Researcher: The target is an acyl carrier protein from Actinomycetes.

Target sequence: MPVESRDTVVKEVTRYIQDELLNGDRSAGLTTGTPLLGWGILNSIDTARLVGFIRERFGVRVPPGHIVEKHFKNIECIADLVVALSEAGARTEPARGET

Starting minibinder: SNLDDKKSKEFLLRMFDELEEILDADLPDEELSEKVSNAASRIHKRDLKNKKFREIAFRLIVVILAYAPEDKQAVKDAIASLRKIANAD

Computed backbone of the complex, before any changes:
Amino acid sequence: MPVESRDTVVKEVTRYIQDELLNGDRSAGLTTGTPLLGWGILNSIDTARLVGFIRERFGVRVPPGHIVEKHFKNIECIADLVVALSEAGARTEPARGET
Amino acid sequence: SNLDDKKSKEFLLRMFDELEEILDADLPDEELSEKVSNAASRIHKRDLKNKKFREIAFRLIVVILAYAPEDKQAVKDAIASLRKIANAD
Repeated sequence: MPVESRDTVVKEVTRYIQDELLNGDRSAGLTTGTPLLGWGILNSIDTARLVGFIRERFGVRVPPGHIVEKHFKNIECIADLVVALSEAGARTEPARGET
Repeated sequence: SNLDDKKSKEFLLRMFDELEEILDADLPDEELSEKVSNAASRIHKRDLKNKKFREIAFRLIVVILAYAPEDKQAVKDAIASLRKIANAD
């Protein structure tokens, strides 16, 4: 999969949050700097859904150790994470079982 | 308080043990997903006053919901890491 531009990632993540997590409700005025965790837009369950979306849309597997506030606090930080992982070659198809 | 922290730690340690048992049971994907969802709900409902334990709970819920059916070993590795954090002073 080609590495998506940061702008594309920002647009796609914004659309997902707006459409799927906020159910199309635009009254909150979501911006890329909106504190997602601080405002309760991302609880743990919705964050798991977002991680799944990132994997399916961008081919990026977010390591469990990266599921932390600094990466998920707003859309800008999420986009930075996705781009960084894409450039490092993170994929959705990890080697199953290193037995 | 120290009592609240002790209870929160004990709760999380029990949840780690329960989740490892669920993962080791080799359940069909549908049953695994149900048990993981039930565990996530119980963790989500727990009022954890200490920020460290709230962050552990948050990451635990995300990891088990996002990865449990597809990559049990990654979830077990994450639980091991979170257990170390929960036990650290």

Modeller: All structures and binding effects here are model predictions, so experiments might show something different.

Researcher: How do the binder changes F58H and Y67P affect affinity in the first round?

Modeller: They are predicted to lower it sharply, leaving no reliable docked arrangement. On the binder's third helix, Phe58 rests against target Leu37, Asn43, Ser44 and Thr47. Binder Tyr67 touches target Val51, Arg61 and Pro64 and hydrogen-bonds to the target's Val62 backbone. Histidine is more polar than phenylalanine and proline disrupts helices, so either could be responsible. The starting design remains the parent.

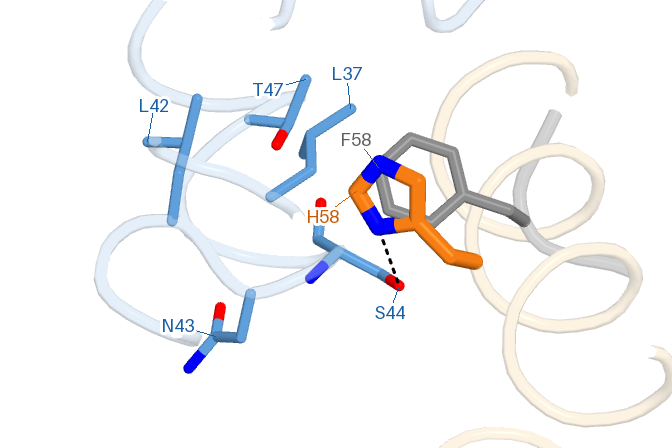
F58H beside target Leu37, Asn43, Ser44 and Thr47, with the old side chain gray, the new one orange and target residues blue. The close-ups each come from a single predicted structure, whose polar contacts are dashed; the discussion ignores those that don't recur across predictions.

Researcher: Could V62W with A74D cost the binder some of its grip?

Modeller: Yes, the predicted grip loosens greatly, and the binder finds no convincing placement. Its Val62, on the third helix, nestles among target Ser44, Thr47, Ala48 and Ile67, probably too tight a space for tryptophan. Its Ala74, on the fourth helix, only grazes target Arg61. Aspartate might pair with that arginine, but any benefit is hidden. Both changes are dropped.

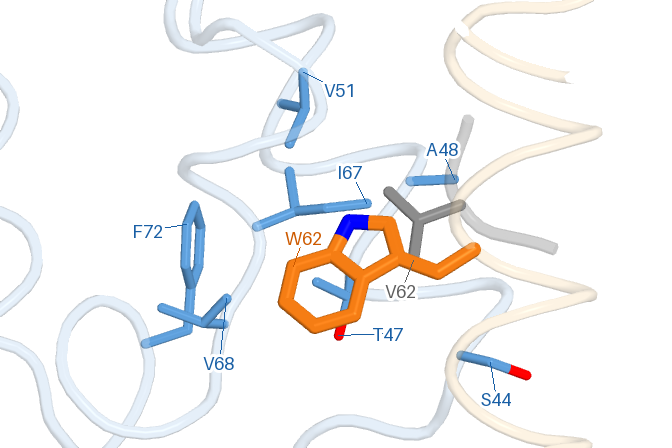
V62W among target Ser44, Thr47, Ala48, Val51 and Ile67.

Researcher: Does the F58S, A66Q and Y67E variant enhance binding?

Modeller: No, predicted binding falls steeply, with no trustworthy complex, so the parent stays. The binder loses the rings of Phe58 and Tyr67, while its Ala66, which lies against target Val51, becomes larger and polar. Losing so much nonpolar surface along the third helix is a plausible cause.

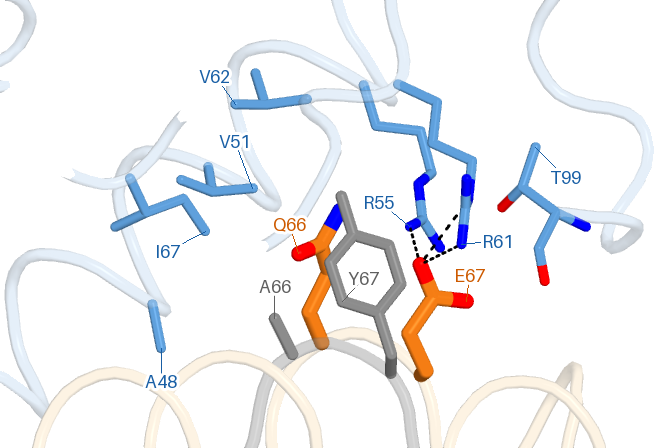
Y67E and A66Q near target Ala48, Val51, Arg55, Arg61 and Val62.

Researcher: What is the impact of L48Y with I61V on binding strength?

Modeller: Predicted strength increases, and this variant becomes the parent. Binder position 48 is in a loop and makes no lasting target contact as leucine or tyrosine. On the third helix, Val61 touches target Ser44 just as isoleucine does. What is new is that binder His44 meets target Asn43 and hydrogen-bonds to target Ser44. The binder may settle a little differently, but neither change can be credited alone.

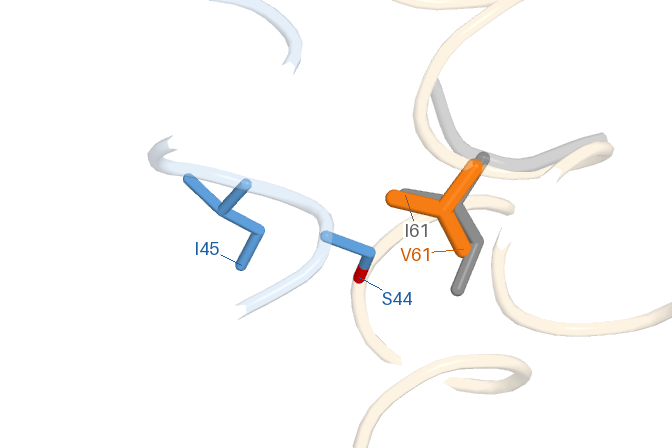
I61V next to target Ser44 and Ile45.

Researcher: In what direction, if any, would E21A, A66N and A74I move binding?

Modeller: Upward, by prediction, and all three pass into the new parent. Binder Asn66 keeps alanine's contact with target Val51 and adds hydrogen bonds to the backbone of target Ala48 and Gly52, a good use of a short amide. Binder Ile74 leans on target Pro64, which alanine only brushes. Position 21, on the binder's first helix, has no sustained contact either way.

Elsewhere, binder Lys51 forms a salt bridge with target Glu69, and binder Phe58 and Arg59 engage target Ile67. Binder Leu65 leaves target Ile45, and binder Asp71 loses its salt bridge to target Arg61. The gain belongs to the changes as a set.

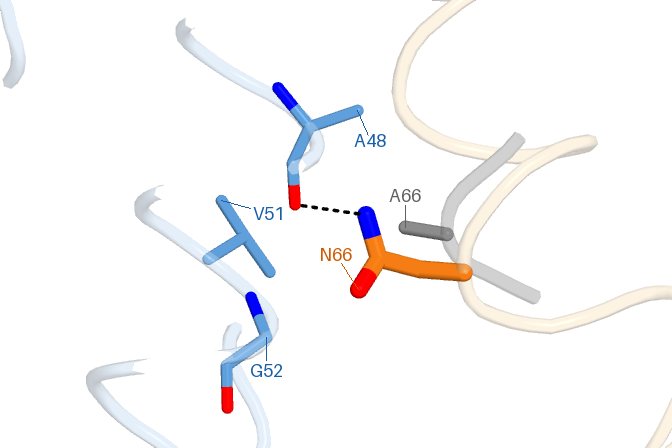
A66N alongside target Ala48, Val51 and Gly52.

Researcher: Do L65I, Y67Q and E70Y reduce affinity?

Modeller: Yes, predicted affinity drops heavily and no dependable binding position emerges, so none is kept. In the parent's third helix, Leu65 touches target Ala48, Tyr67 lies against target Arg61 and Pro64, and Glu70 forms a salt bridge with target Arg55. Glutamine lacks the ring's broad face, tyrosine lacks the charge, and isoleucine branches closer to the backbone. Any of these could contribute.

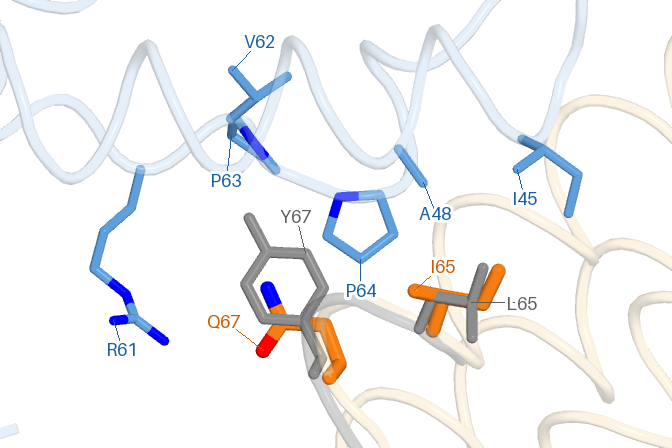
Y67Q and L65I with target Ile45, Ala48, Arg61, Val62 and Pro64.

Researcher: How do V62L and N66I change affinity?

Modeller: The prediction is much lower affinity, so the parent stands. Binder Leu62 keeps most of valine's neighbours but loses target Val51. Binder Ile66 touches target Ala48 and Val51, yet its side chain cannot make asparagine's hydrogen bonds. The binder's Lys51, Phe58 and Arg59 also lose the links gained in round five, although its Leu65 regains target Ile45. Extra hydrophobic bulk seems a poor trade for the earlier fit.

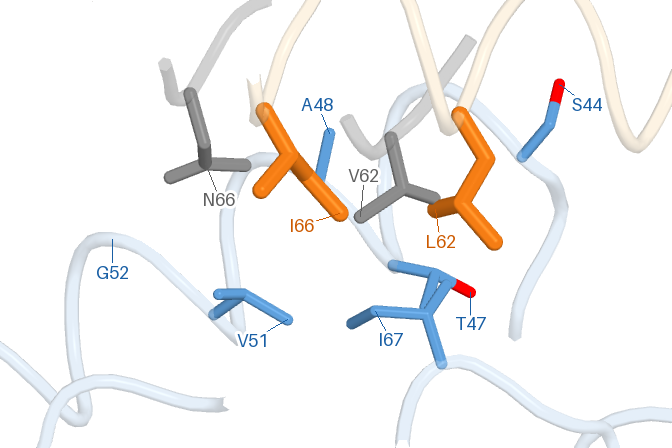
V62L and N66I facing target Ser44, Thr47, Ala48, Val51, Gly52 and Ile67.

Researcher: Could R59S cost the binder some grip?

Modeller: No, the modelled grip tightens, and Ser59 joins the parent. On the binder's third helix, Arg59 lies against target Ile67 and hydrogen-bonds to the backbone there and at target Pro64. Serine keeps only the bond to Ile67.

Around it, binder Phe58 trades target Asn43 for target Val68, binder Glu55 meets target Glu69, and binder Arg54 replaces Lys51 as that glutamate's salt-bridge partner. Binder His44 loses its hydrogen bond to target Ser44. This lone change may let the helix settle better against the target's loop.

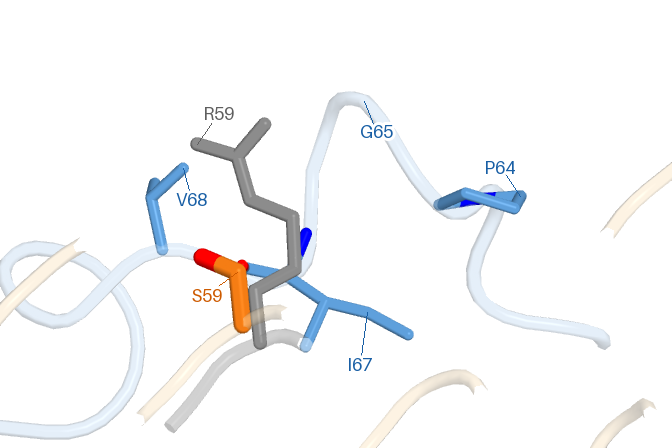
R59S beside target Pro64, Gly65, Ile67 and Val68.

Researcher: Does the I74P variant enhance binding?

Modeller: No, it is predicted to reduce binding greatly and is discarded. Binder Ile74 covers target Pro64, whereas proline merely skims target Arg61. The binder's latest contacts with target Val68 and Glu69 vanish, while some older ones return. Since this change comes alone, position 74 clearly matters in the model. Proline may both give up nonpolar contact and distort the fourth helix.

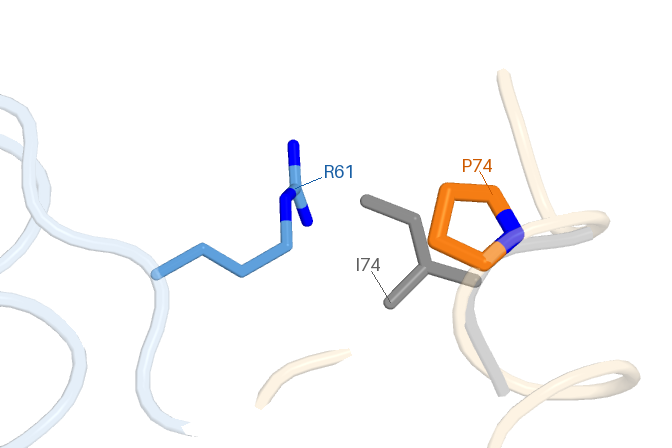
I74P near target Arg61, with the old binder laid onto the new pose.

Researcher: What impact do H44F, V62I and I74T have on binding strength?

Modeller: Computed strength decreases greatly, and the parent is retained. The contacts do not explain why. Phe44, on the binder's second helix, still touches target Asn43 and Ile45, binder Ile62 keeps all of valine's partners, and binder Thr74 still meets target Pro64. Touching the same residues need not mean fitting them equally well.

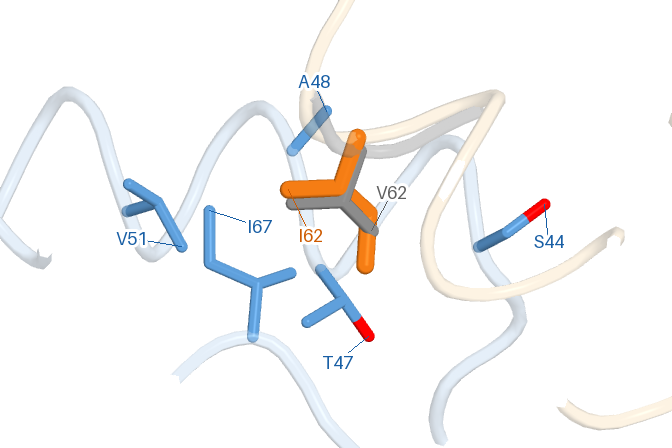
V62I surrounded by target Ser44, Thr47, Ala48, Val51 and Ile67.

Researcher: Which way, if any, would H44R, E55Q and N66A move binding?

Modeller: Far downward in the prediction, so they are set aside. Binder Arg44 stays on target Ile45 and exchanges contact with target Asn43 for a hydrogen bond to target Ser44. Binder Gln55 removes a like-charge pairing with target Glu69, but binder Arg54 loses its salt bridge there, and binder Phe58 leaves target Val68 and Glu69. Binder Ala66 forfeits the bonds to the target's Ala48 and Gly52 backbone. These losses probably outweigh the gains, which include binder Asp71 pairing with target Arg61 again.

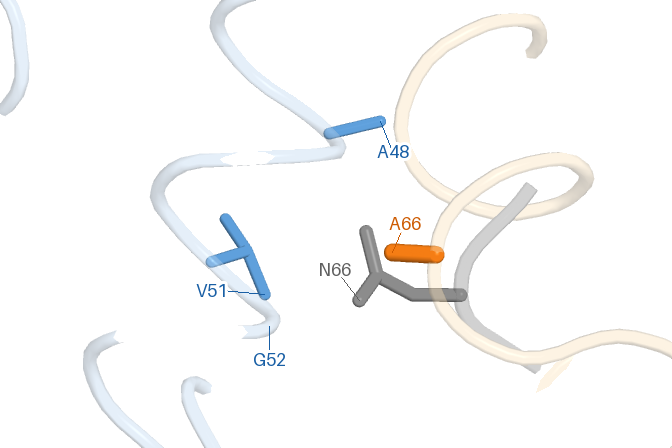
N66A opposite target Ala48, Val51 and Gly52.

Researcher: Do F58W and V63E reduce affinity?

Modeller: Yes, modelled affinity decreases a great deal, and neither is kept. Binder Trp58 retains phenylalanine's partners and even adds a hydrogen bond to target Thr47. Next along the interface, binder Val63 touches target Pro64 and Ile67, but glutamate holds only Pro64. Binder Val62, Asn66 and Tyr67 also lose contacts, including the tyrosine's hydrogen bond. A charge on this nonpolar patch, or the larger ring, may unseat the helix.

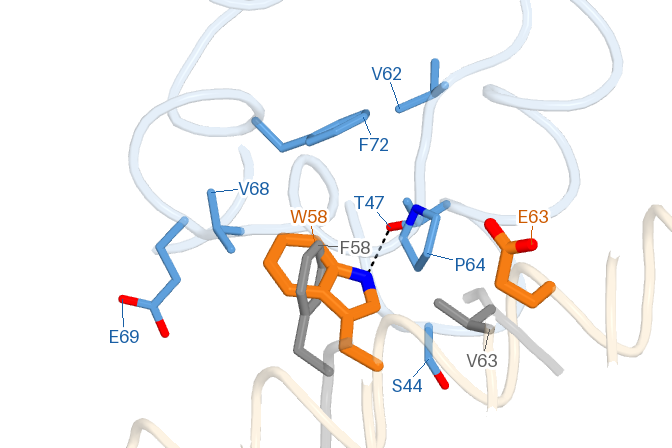
F58W and V63E with target Ser44, Thr47, Pro64, Val68, Glu69 and Phe72.

Researcher: How do F58G, V63K and D71H affect affinity?

Modeller: They are expected to lower it drastically, with no credible bound arrangement, so the parent continues. Glycine removes the binder ring that spans target Leu37, Ile67, Val68 and Phe72, and it also weakens helices. Lysine puts a charge where binder Val63 meets nonpolar side chains. Binder Asp71, in a loop, hardly reaches target Arg61, making its replacement the least likely cause.

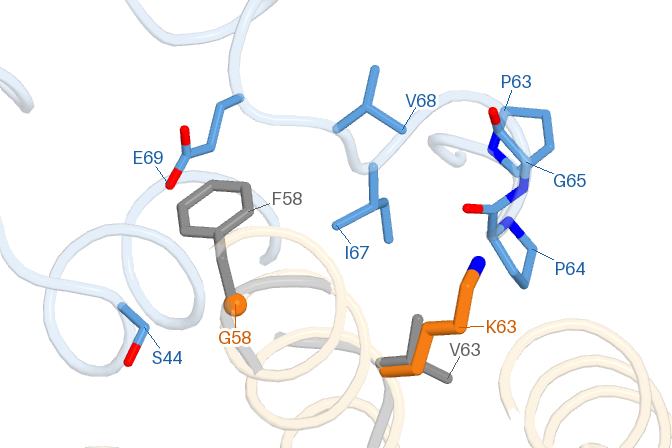
F58G and V63K near target Ser44, Pro64, Ile67 and Val68, with the variant laid onto the earlier design's pose.

Researcher: Could F58Y, V61L and E70Y loosen the grip?

Modeller: Yes, the predicted grip is far looser and the binder's placement becomes uncertain. Tyrosine adds a hydroxyl to binder Phe58's largely nonpolar surroundings, leucine enlarges binder Val61 beside target Ser44, and binder Glu70 gives up the charge that pairs with target Arg55. Their effects cannot be separated, and all are dropped.

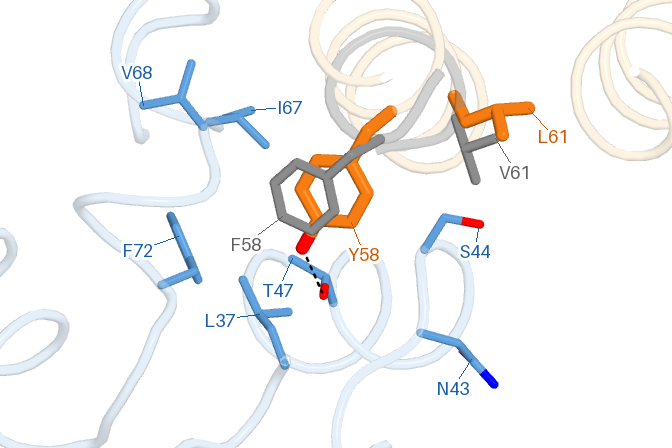
F58Y and V61L by target Leu37, Ser44, Thr47, Ile67, Val68 and Phe72.

Researcher: Does the S59Q and V61T variant enhance binding?

Modeller: No, predicted binding is about the same, and the parent is kept. Binder Gln59 holds the hydrogen bond to target Ile67's backbone and also touches and bonds to target Pro64. Binder Thr61, shaped much like valine, still meets target Ser44. Other gains, such as binder Ala78 reaching target Pro64, may be offset as binder Val62 leaves target Ser44 and binder Val63 leaves target Ile67.

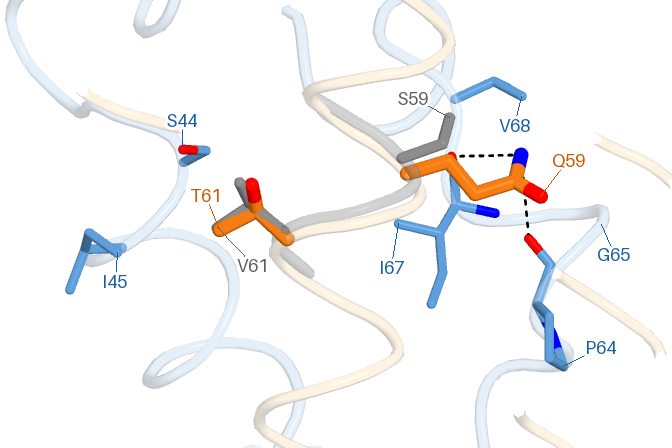
S59Q and V61T near target Ser44, Ile45, Pro64 and Ile67.

Researcher: What is the impact of E55K, F58M and D71F?

Modeller: Predicted binding strength decreases severely, leaving no well-defined complex, so the parent holds. Lysine at binder position 55 could in principle attract target Glu69, but flexible methionine at 58 may fill the neighbouring hollow less well than a flat ring. Phenylalanine at 71 replaces a loop residue with only a glancing contact. The cause cannot be narrowed to one change.

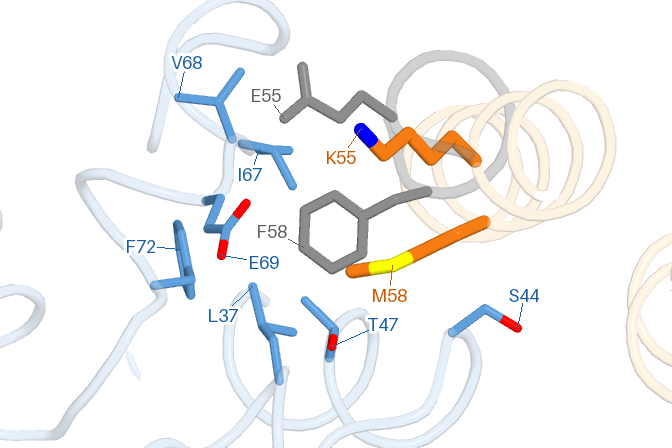
F58M and E55K with target Leu37, Thr47, Ile67, Val68, Glu69 and Phe72.

Researcher: In what direction, if any, would H44D and E55S move binding?

Modeller: It stays roughly put in the prediction, and the parent remains. Binder Asp44 keeps histidine's contacts and adds hydrogen bonds to target Asn43 and Ser44, while binder Val61 reaches target Ile45. Binder Ser55 replaces the like-charge contact with a hydrogen bond to target Glu69, but binder Arg54 loses its salt bridge there. The gains and loss may cancel.

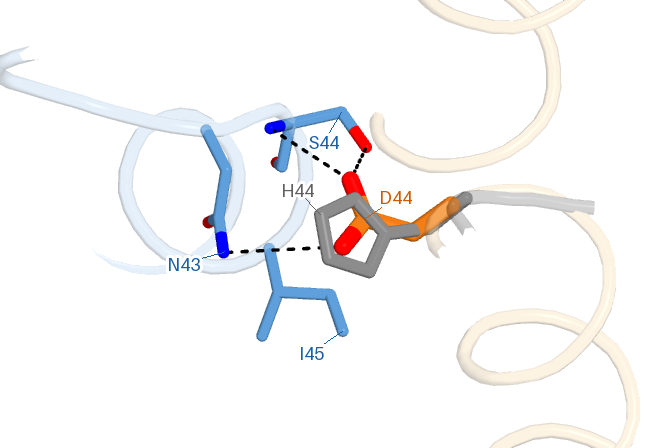
H44D beside target Asn43, Ser44 and Ile45.

Researcher: Which design is best overall?

Modeller: The parent from round eight, carrying E21A, L48Y, R59S, I61V, A66N and A74I. It has a confidently modelled interface and is predicted to bind far better than the start.

Final sequence: SNLDDKKSKEFLLRMFDELEAILDADLPDEELSEKVSNAASRIHKRDYKNKKFREIAFSLVVVILNYAPEDKQIVKDAIASLRKIANAD

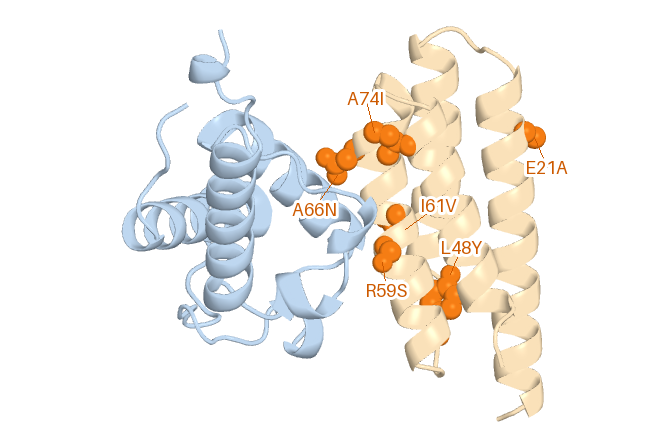
The whole final complex, with the target pale blue, the binder pale orange and side chains that differ from the start as orange spheres.

Researcher: What does this target want from a binder?

Modeller: The predictions favor a closely fitted third helix. Binder Phe58 fills the hollow lined by target Leu37, Ile67, Val68 and Phe72, binder Val62 sits by target Thr47, Ala48 and Val51, and binder Val63 and Ile74 give nonpolar cover to target Pro64. Binder Tyr67 lays its ring against target Arg61 and Pro64.

The favored polar contacts run from binder Ser59 and Asn66 to the target's backbone, from binder Arg54 to target Glu69, and from binder Glu70 to target Arg55. Binder positions 44, 55, 59 and 61 tolerate some polar substitutes.

The predictions argue against proline at binder position 74 and, more tentatively because those changes come in groups, against replacing Phe58, Asn66, Tyr67 or Glu70, enlarging Val62, or putting a charge at 63. Above all, they favor a good overall fit, since extra hydrogen bonds do not reliably raise predicted affinity.